Student: The target is a response regulator from Nitrososphaeria, possibly just one domain of it. Its sequence is: MNTIMKVLIVDDNQDITGLLSKFLKAKGFENVVTNDPRDGLERIKEENYDVVLLDISMPEMSGIDIIQTLEREKILKDQKIVIFSATAFTTSQINDLLKKEGIQGCLKKPIQLNELLTAITS

The starting nanobody, numbered sequentially rather than by an antibody scheme, is: EVQLVESGGGLVQPGRSLTLSCAASGFLDDEYIYGWYRQAPGKQRELVAAIFQTFPYYADSVKGRFTISRDNAKNSIYLQMNSLRPEDTALYYCARSLLGDRLEDMVWGQGTQVTVSS

Predicted structure:
Amino acid sequence: MNTIMKVLIVDDNQDITGLLSKFLKAKGFENVVTNDPRDGLERIKEENYDVVLLDISMPEMSGIDIIQTLEREKILKDQKIVIFSATAFTTSQINDLLKKEGIQGCLKKPIQLNELLTAITS
Amino acid sequence: EVQLVESGGGLVQPGRSLTLSCAASGFLDDEYIYGWYRQAPGKQRELVAAIFQTFPYYADSVKGRFTISRDNAKNSIYLQMNSLRPEDTALYYCARSLLGDRLEDMVWGQGTQVTVSS
């Protein structure tokens, strides 16, 4: 049984999501992009994705707000979230997120694509 | 720091072909994305094509007409441009980046002019 991994990308930067979507498609991953964190949260709750790539630096509704919502609703532990972190977040803040069940790892921007592939397939 | 030098630009008629070359001063590193950007007068610089290892990416406006390739033995990246149109007229830049690099943090070549007109 062949299973195509389905990846959700939640990041408000259209340049990042555009290139990443094309790259992941070329690597054989089905993927969905949203540049709106509210749409991203709704999709995580309503659909099943094998991996969620989540930018935590988005304006208005941060990726941290999404993670906290998923945790309150007891959905987070069923997820595989790889977070994208800007340099503004402290090591302590990132480590606290990484302790949560459902948070697979963290990639610091700018993103090295080999590290991203490793995180997705681990 | 690697240096990138473009060549192969010129004046061509619509429907013709050109090959752009980008020579790097050192080996092509598999952890980076190498690509071609273009900038027409009064417009923002836009990504045309990129290659990560062996995996190419193309902007929709050039898909099917342009082909990016790399030759590690020659430390070079190429852009084969077929079926050229006047709207392809621009200054073309070779670049090296990681995903999400700001434009000012990328490594850029000097640019080579492509002009498509009768």

Where does it sit?

Tutor: Against target helices bearing Leu19, Phe23 and Leu113, and the neighbouring loop around Ile111. The structures are models, so read every effect on binding as a prediction. Each trial alters the parent, the best nanobody so far.

Student: If leucine 99 to lysine in CDR3 is the only difference from the parent, does binding stay the same?

Tutor: No, it is predicted to decrease. Leu99 rests against target Leu19, Leu20, Ile111 and Leu113, while the lysine variant has no reliable pose. A charge probably suits this greasy patch poorly.

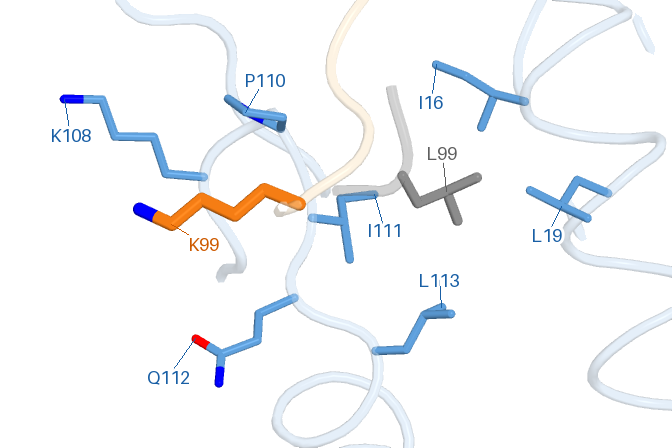
Leucine 99 to lysine is overlaid on the parent's pose, old side chain gray and new orange, with target residues including Leu19, Ile111 and Leu113 in blue. Dashes in these pictures mark polar contacts in a single prediction; the text follows the consensus of the predictions, so the two can differ.

Student: Does leucine 99 to methionine make a weaker binder?

Tutor: Yes, weaker in the prediction, again without a dependable pose. Methionine is also hydrophobic, so leucine's branched shape may matter. Leu99 stays.

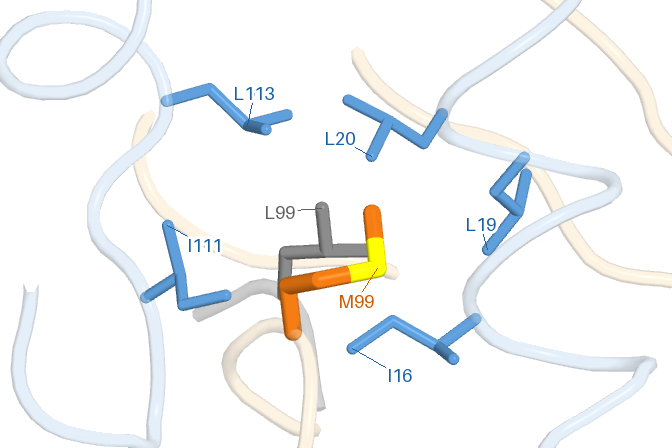
Leucine 99 to methionine appears beside target Leu19, Leu20, Ile111 and Leu113.

Student: Is aspartate 30 to asparagine, in CDR1, affinity-enhancing, affinity-reducing or affinity-neutral?

Tutor: Affinity-neutral, as modelled. Asp30 only grazes target Asn114, and asparagine makes no lasting contact. Other contacts shift, including loss of binder Gln53's hydrogen bond to target Asn114, with little net effect. The parent stands.

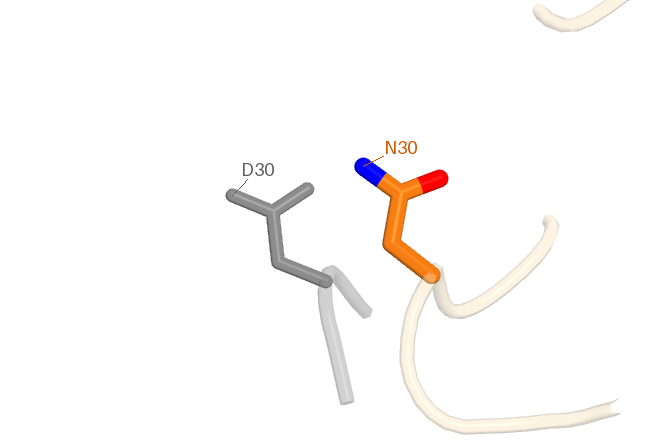
Aspartate 30 to asparagine is shown with no target residue close enough to draw.

Student: With phenylalanine 52 to asparagine and phenylalanine 55 to tyrosine together in CDR2, does binding remain the same?

Tutor: No, it is expected to fall. Phe52 lies against target Phe23, Leu113 and Asn114, and Phe55 against target Lys27, but the variant cannot be placed with confidence. Lost hydrophobic packing is plausible, though this trial cannot separate the substitutions. Neither is kept.

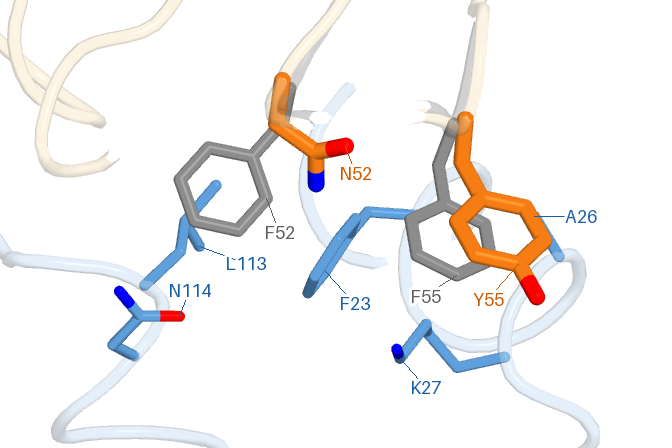
Phenylalanine 52 to asparagine and phenylalanine 55 to tyrosine are overlaid on the parent's pose near target Phe23, Lys27 and Leu113.

Student: Does phenylalanine 52 to glutamine alone weaken binding?

Tutor: Yes, predicted binding is weaker and the pose uncertain, so the parent stays. A polar amide is probably a poor partner for target Phe23 and Leu113, which the ring covers.

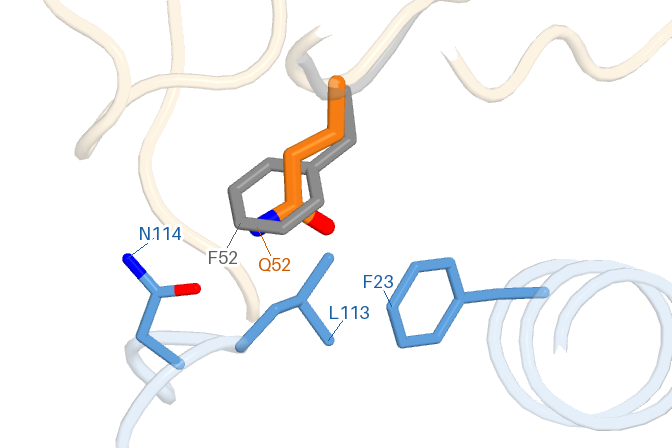
Phenylalanine 52 to glutamine is overlaid on the parent's pose near target Phe23, Leu113 and Asn114.

Student: How would you categorise glycine 100 to alanine, in CDR3?

Tutor: Affinity-reducing, by prediction, and not kept. Gly100 brushes target Ile16 and Pro110, while the alanine variant has no trustworthy placement. The contacts do not explain why an added methyl group hurts.

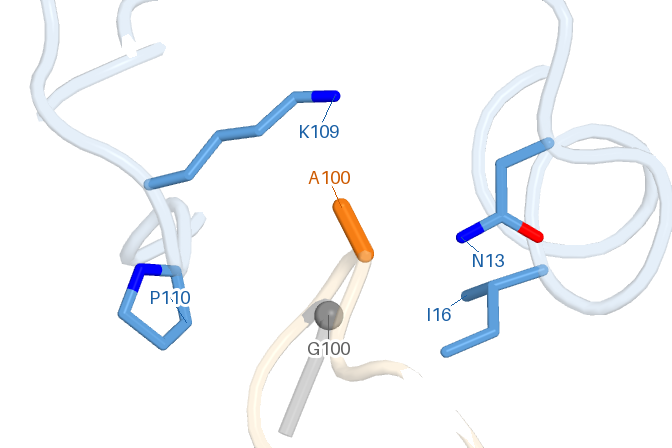
Glycine 100 to alanine appears with target Asn13, Ile16, Lys109 and Pro110.

Student: If aspartate 30 to glutamate is the only change, does binding stay the same?

Tutor: Yes, computed binding is about the same, and the parent is retained. The faint touch on target Asn114 goes, as do that residue's contacts with binder Phe52 and Gln53, suggesting these contribute little.

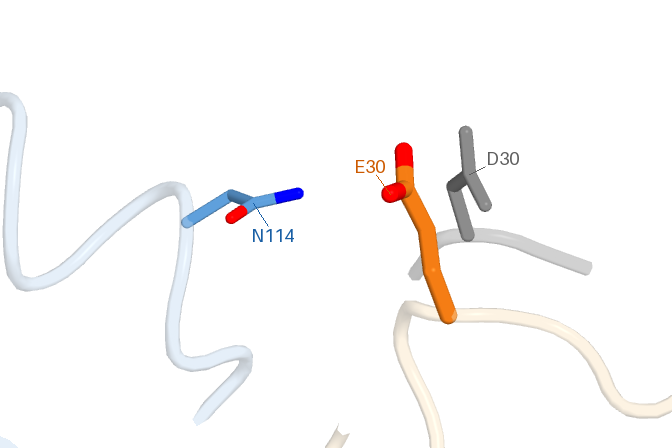
Aspartate 30 to glutamate is shown near target Asn114.

Student: Do phenylalanine 55 to leucine and glycine 100 to tyrosine together make a weaker binder?

Tutor: No, a far stronger one in the prediction, and this becomes the parent. Where glycine hardly reaches the target, Tyr100 hydrogen-bonds to Asp11 and nestles against it and target Ile16, Phe84, Lys109 and Ile111. Position 55 trades target Lys27 for Phe23 and Ala26, while binder Asp60 loses its salt bridge to target Lys22. The ring seems to fill an empty pocket, but neither substitution can take sole credit.

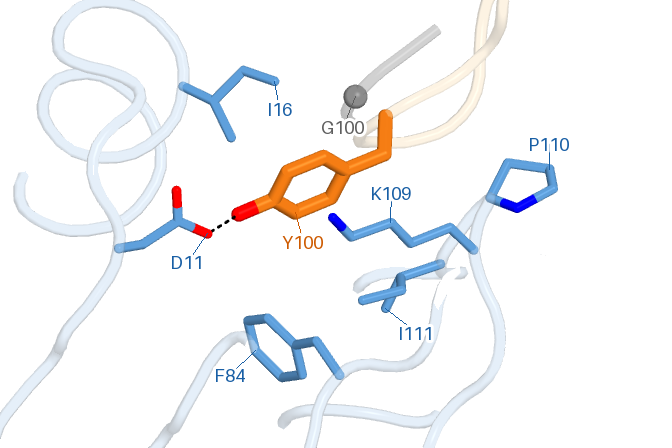
Glycine 100 to tyrosine appears among target Asp11, Ile16, Phe84, Lys109 and Ile111.

Student: Which category fits leucine 55 to valine?

Tutor: Affinity-enhancing, by a large predicted margin, so valine is carried forward. It keeps target Phe23 and exchanges Ala26 for Lys22. Binder Gln53 and Tyr57 gain packing on target Phe23 and Lys22 respectively, and binder Glu31 hydrogen-bonds to the backbone of target Leu113. The shorter side chain may let its neighbours settle closer.

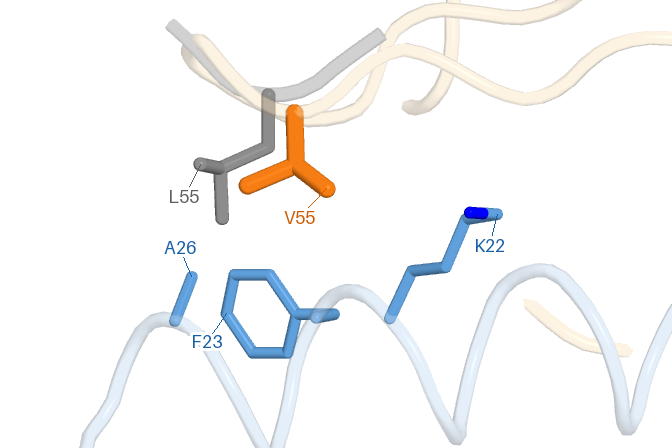
Leucine 55 to valine is shown beside target Lys22, Phe23 and Ala26.

Student: If tyrosine 57 to phenylalanine in CDR2 is the only difference, is binding unchanged?

Tutor: No, it is predicted to decrease. The ring still meets target Gly18, Leu19 and Lys22, but the hydrogen bond and packing with target Asp15 disappear. The hydroxyl appears to be useful, and Tyr57 stays.

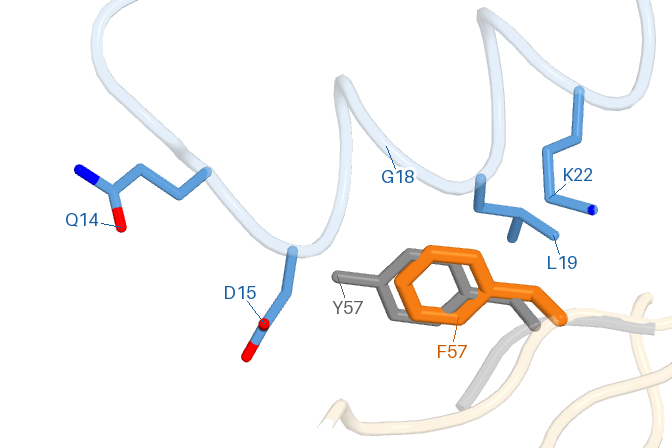
Tyrosine 57 to phenylalanine appears with target Asp15, Gly18, Leu19 and Lys22.

Student: Does tyrosine 100 to tryptophan weaken the binder?

Tutor: No, modelled binding is essentially unchanged. Tryptophan keeps tyrosine's partners, including the hydrogen bond to target Asp11, and also reaches target Leu20. Either large ring with a hydrogen-bond donor seems to serve. The parent keeps tyrosine.

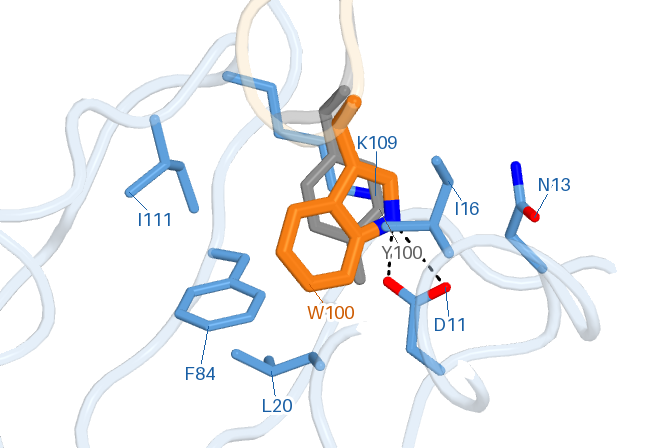
Tyrosine 100 to tryptophan is shown among target Asp11, Ile16, Leu20 and Phe84.

Student: Is phenylalanine 52 to valine enhancing, reducing or neutral?

Tutor: Affinity-enhancing in the prediction, giving a new parent. Valine holds on to target Phe23 and touches Leu19 in place of Leu113, while binder Glu31 gains a hydrogen bond to the backbone of target Asn114. Given the glutamine result, this position probably needs hydrophobic character more than bulk.

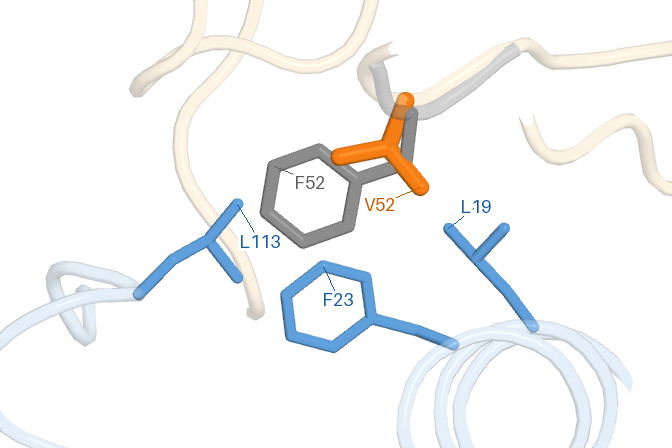
Phenylalanine 52 to valine appears beside target Leu19, Phe23 and Leu113.

Student: With valine 55 to glutamate and tyrosine 57 to methionine, does binding remain the same?

Tutor: No, it is expected to drop sharply, and neither is kept. Glu55 touches target Lys22 and Ala26 but loses Phe23. Met57 retains target Gly18 and Leu19 but loses Lys22 and the Asp15 hydrogen bond. Either substitution, or both, could be responsible.

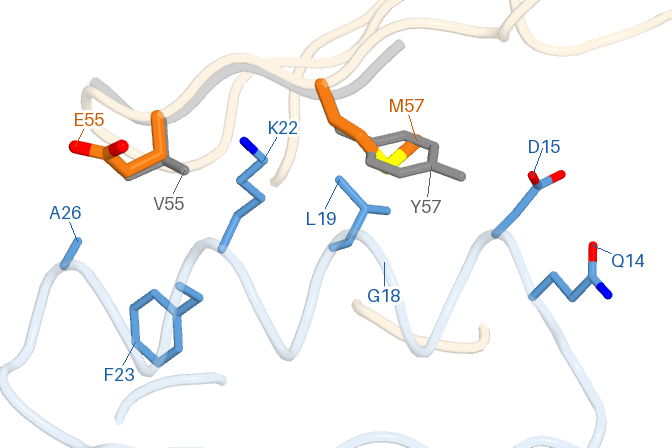
Valine 55 to glutamate and tyrosine 57 to methionine are shown with target Asp15, Leu19, Lys22 and Phe23.

Student: Do isoleucine 33 to tyrosine, in CDR1, and tyrosine 100 to alanine make a weaker binder?

Tutor: Yes, far weaker as computed, so the parent stands. Position 33 touches target Leu19 either way, whereas Ala100 keeps only target Lys109, giving up Asp11, Ile16, Phe84 and Ile111. Emptying that pocket is a plausible cause, but its effect is not isolated from that of Tyr33.

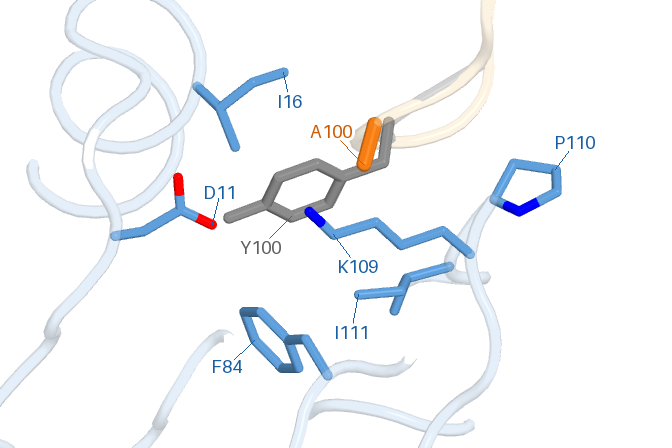
Tyrosine 100 to alanine appears among target Asp11, Ile16, Phe84 and Lys109.

Student: How would you categorise tyrosine 57 to lysine?

Tutor: Strongly affinity-reducing, by prediction, and not kept. Tyrosine lies along the target helix from Asp15 to Lys22, while the lysine variant finds no convincing pose. A flexible, charged chain probably cannot replace the ring's packing.

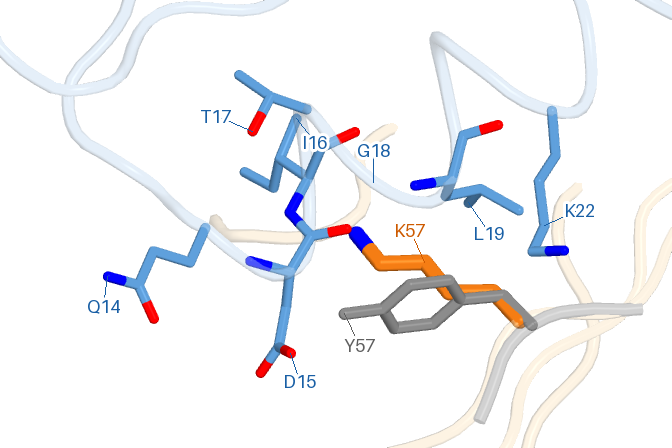
Tyrosine 57 to lysine is overlaid on the parent's pose near target Asp15, Gly18, Leu19 and Lys22.

Student: If proline 56 to valine in CDR2 is the only change, does binding stay the same?

Tutor: Yes, it is predicted to stay about the same. Both residues merely skim target Lys22, and proline is retained.

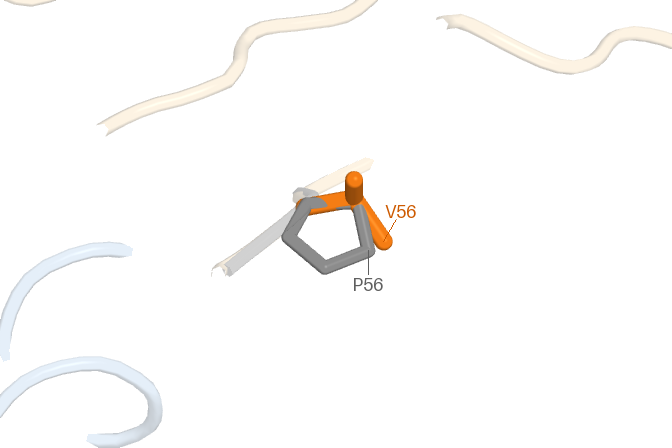
Proline 56 to valine is shown with no target residue close enough to draw.

Student: Which design is best overall?

Tutor: The one carrying Val52, Val55 and Tyr100, predicted to bind far better than the start, with a confidently modelled interface: EVQLVESGGGLVQPGRSLTLSCAASGFLDDEYIYGWYRQAPGKQRELVAAIVQTVPYYADSVKGRFTISRDNAKNSIYLQMNSLRPEDTALYYCARSLLYDRLEDMVWGQGTQVTVSS

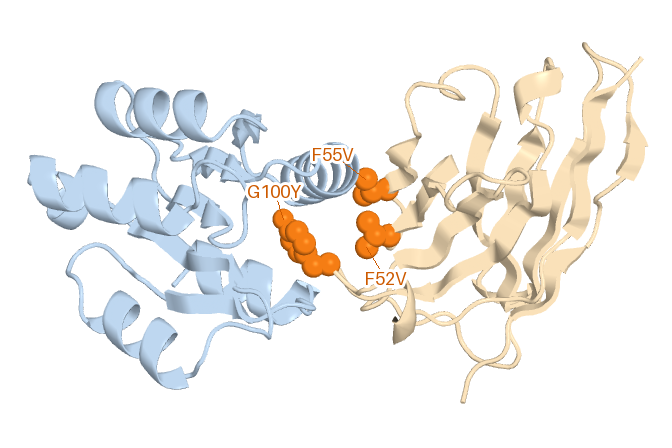
The whole final complex shows the target in pale blue and the binder in pale orange, with side chains that differ from the start as orange spheres.

Student: What does this target want from a binder?

Tutor: In CDR3, the predictions favor tyrosine or tryptophan at 100, packing near target Ile16 and Phe84 and hydrogen-bonding to Asp11. Beside it they favor leucine at 99, whose backbone pairs with that of target Ile111. In CDR2, they favor compact hydrophobic side chains at 52 and 55 against target Phe23, and tyrosine at 57, with its ring on the helix and its hydroxyl toward target Asp15. Binder positions 30 and 56 tolerate the substitutions tried. The predictions argue against lysine or methionine at 99, alanine at 100, a polar amide at 52, and removing either the hydroxyl or the ring at 57.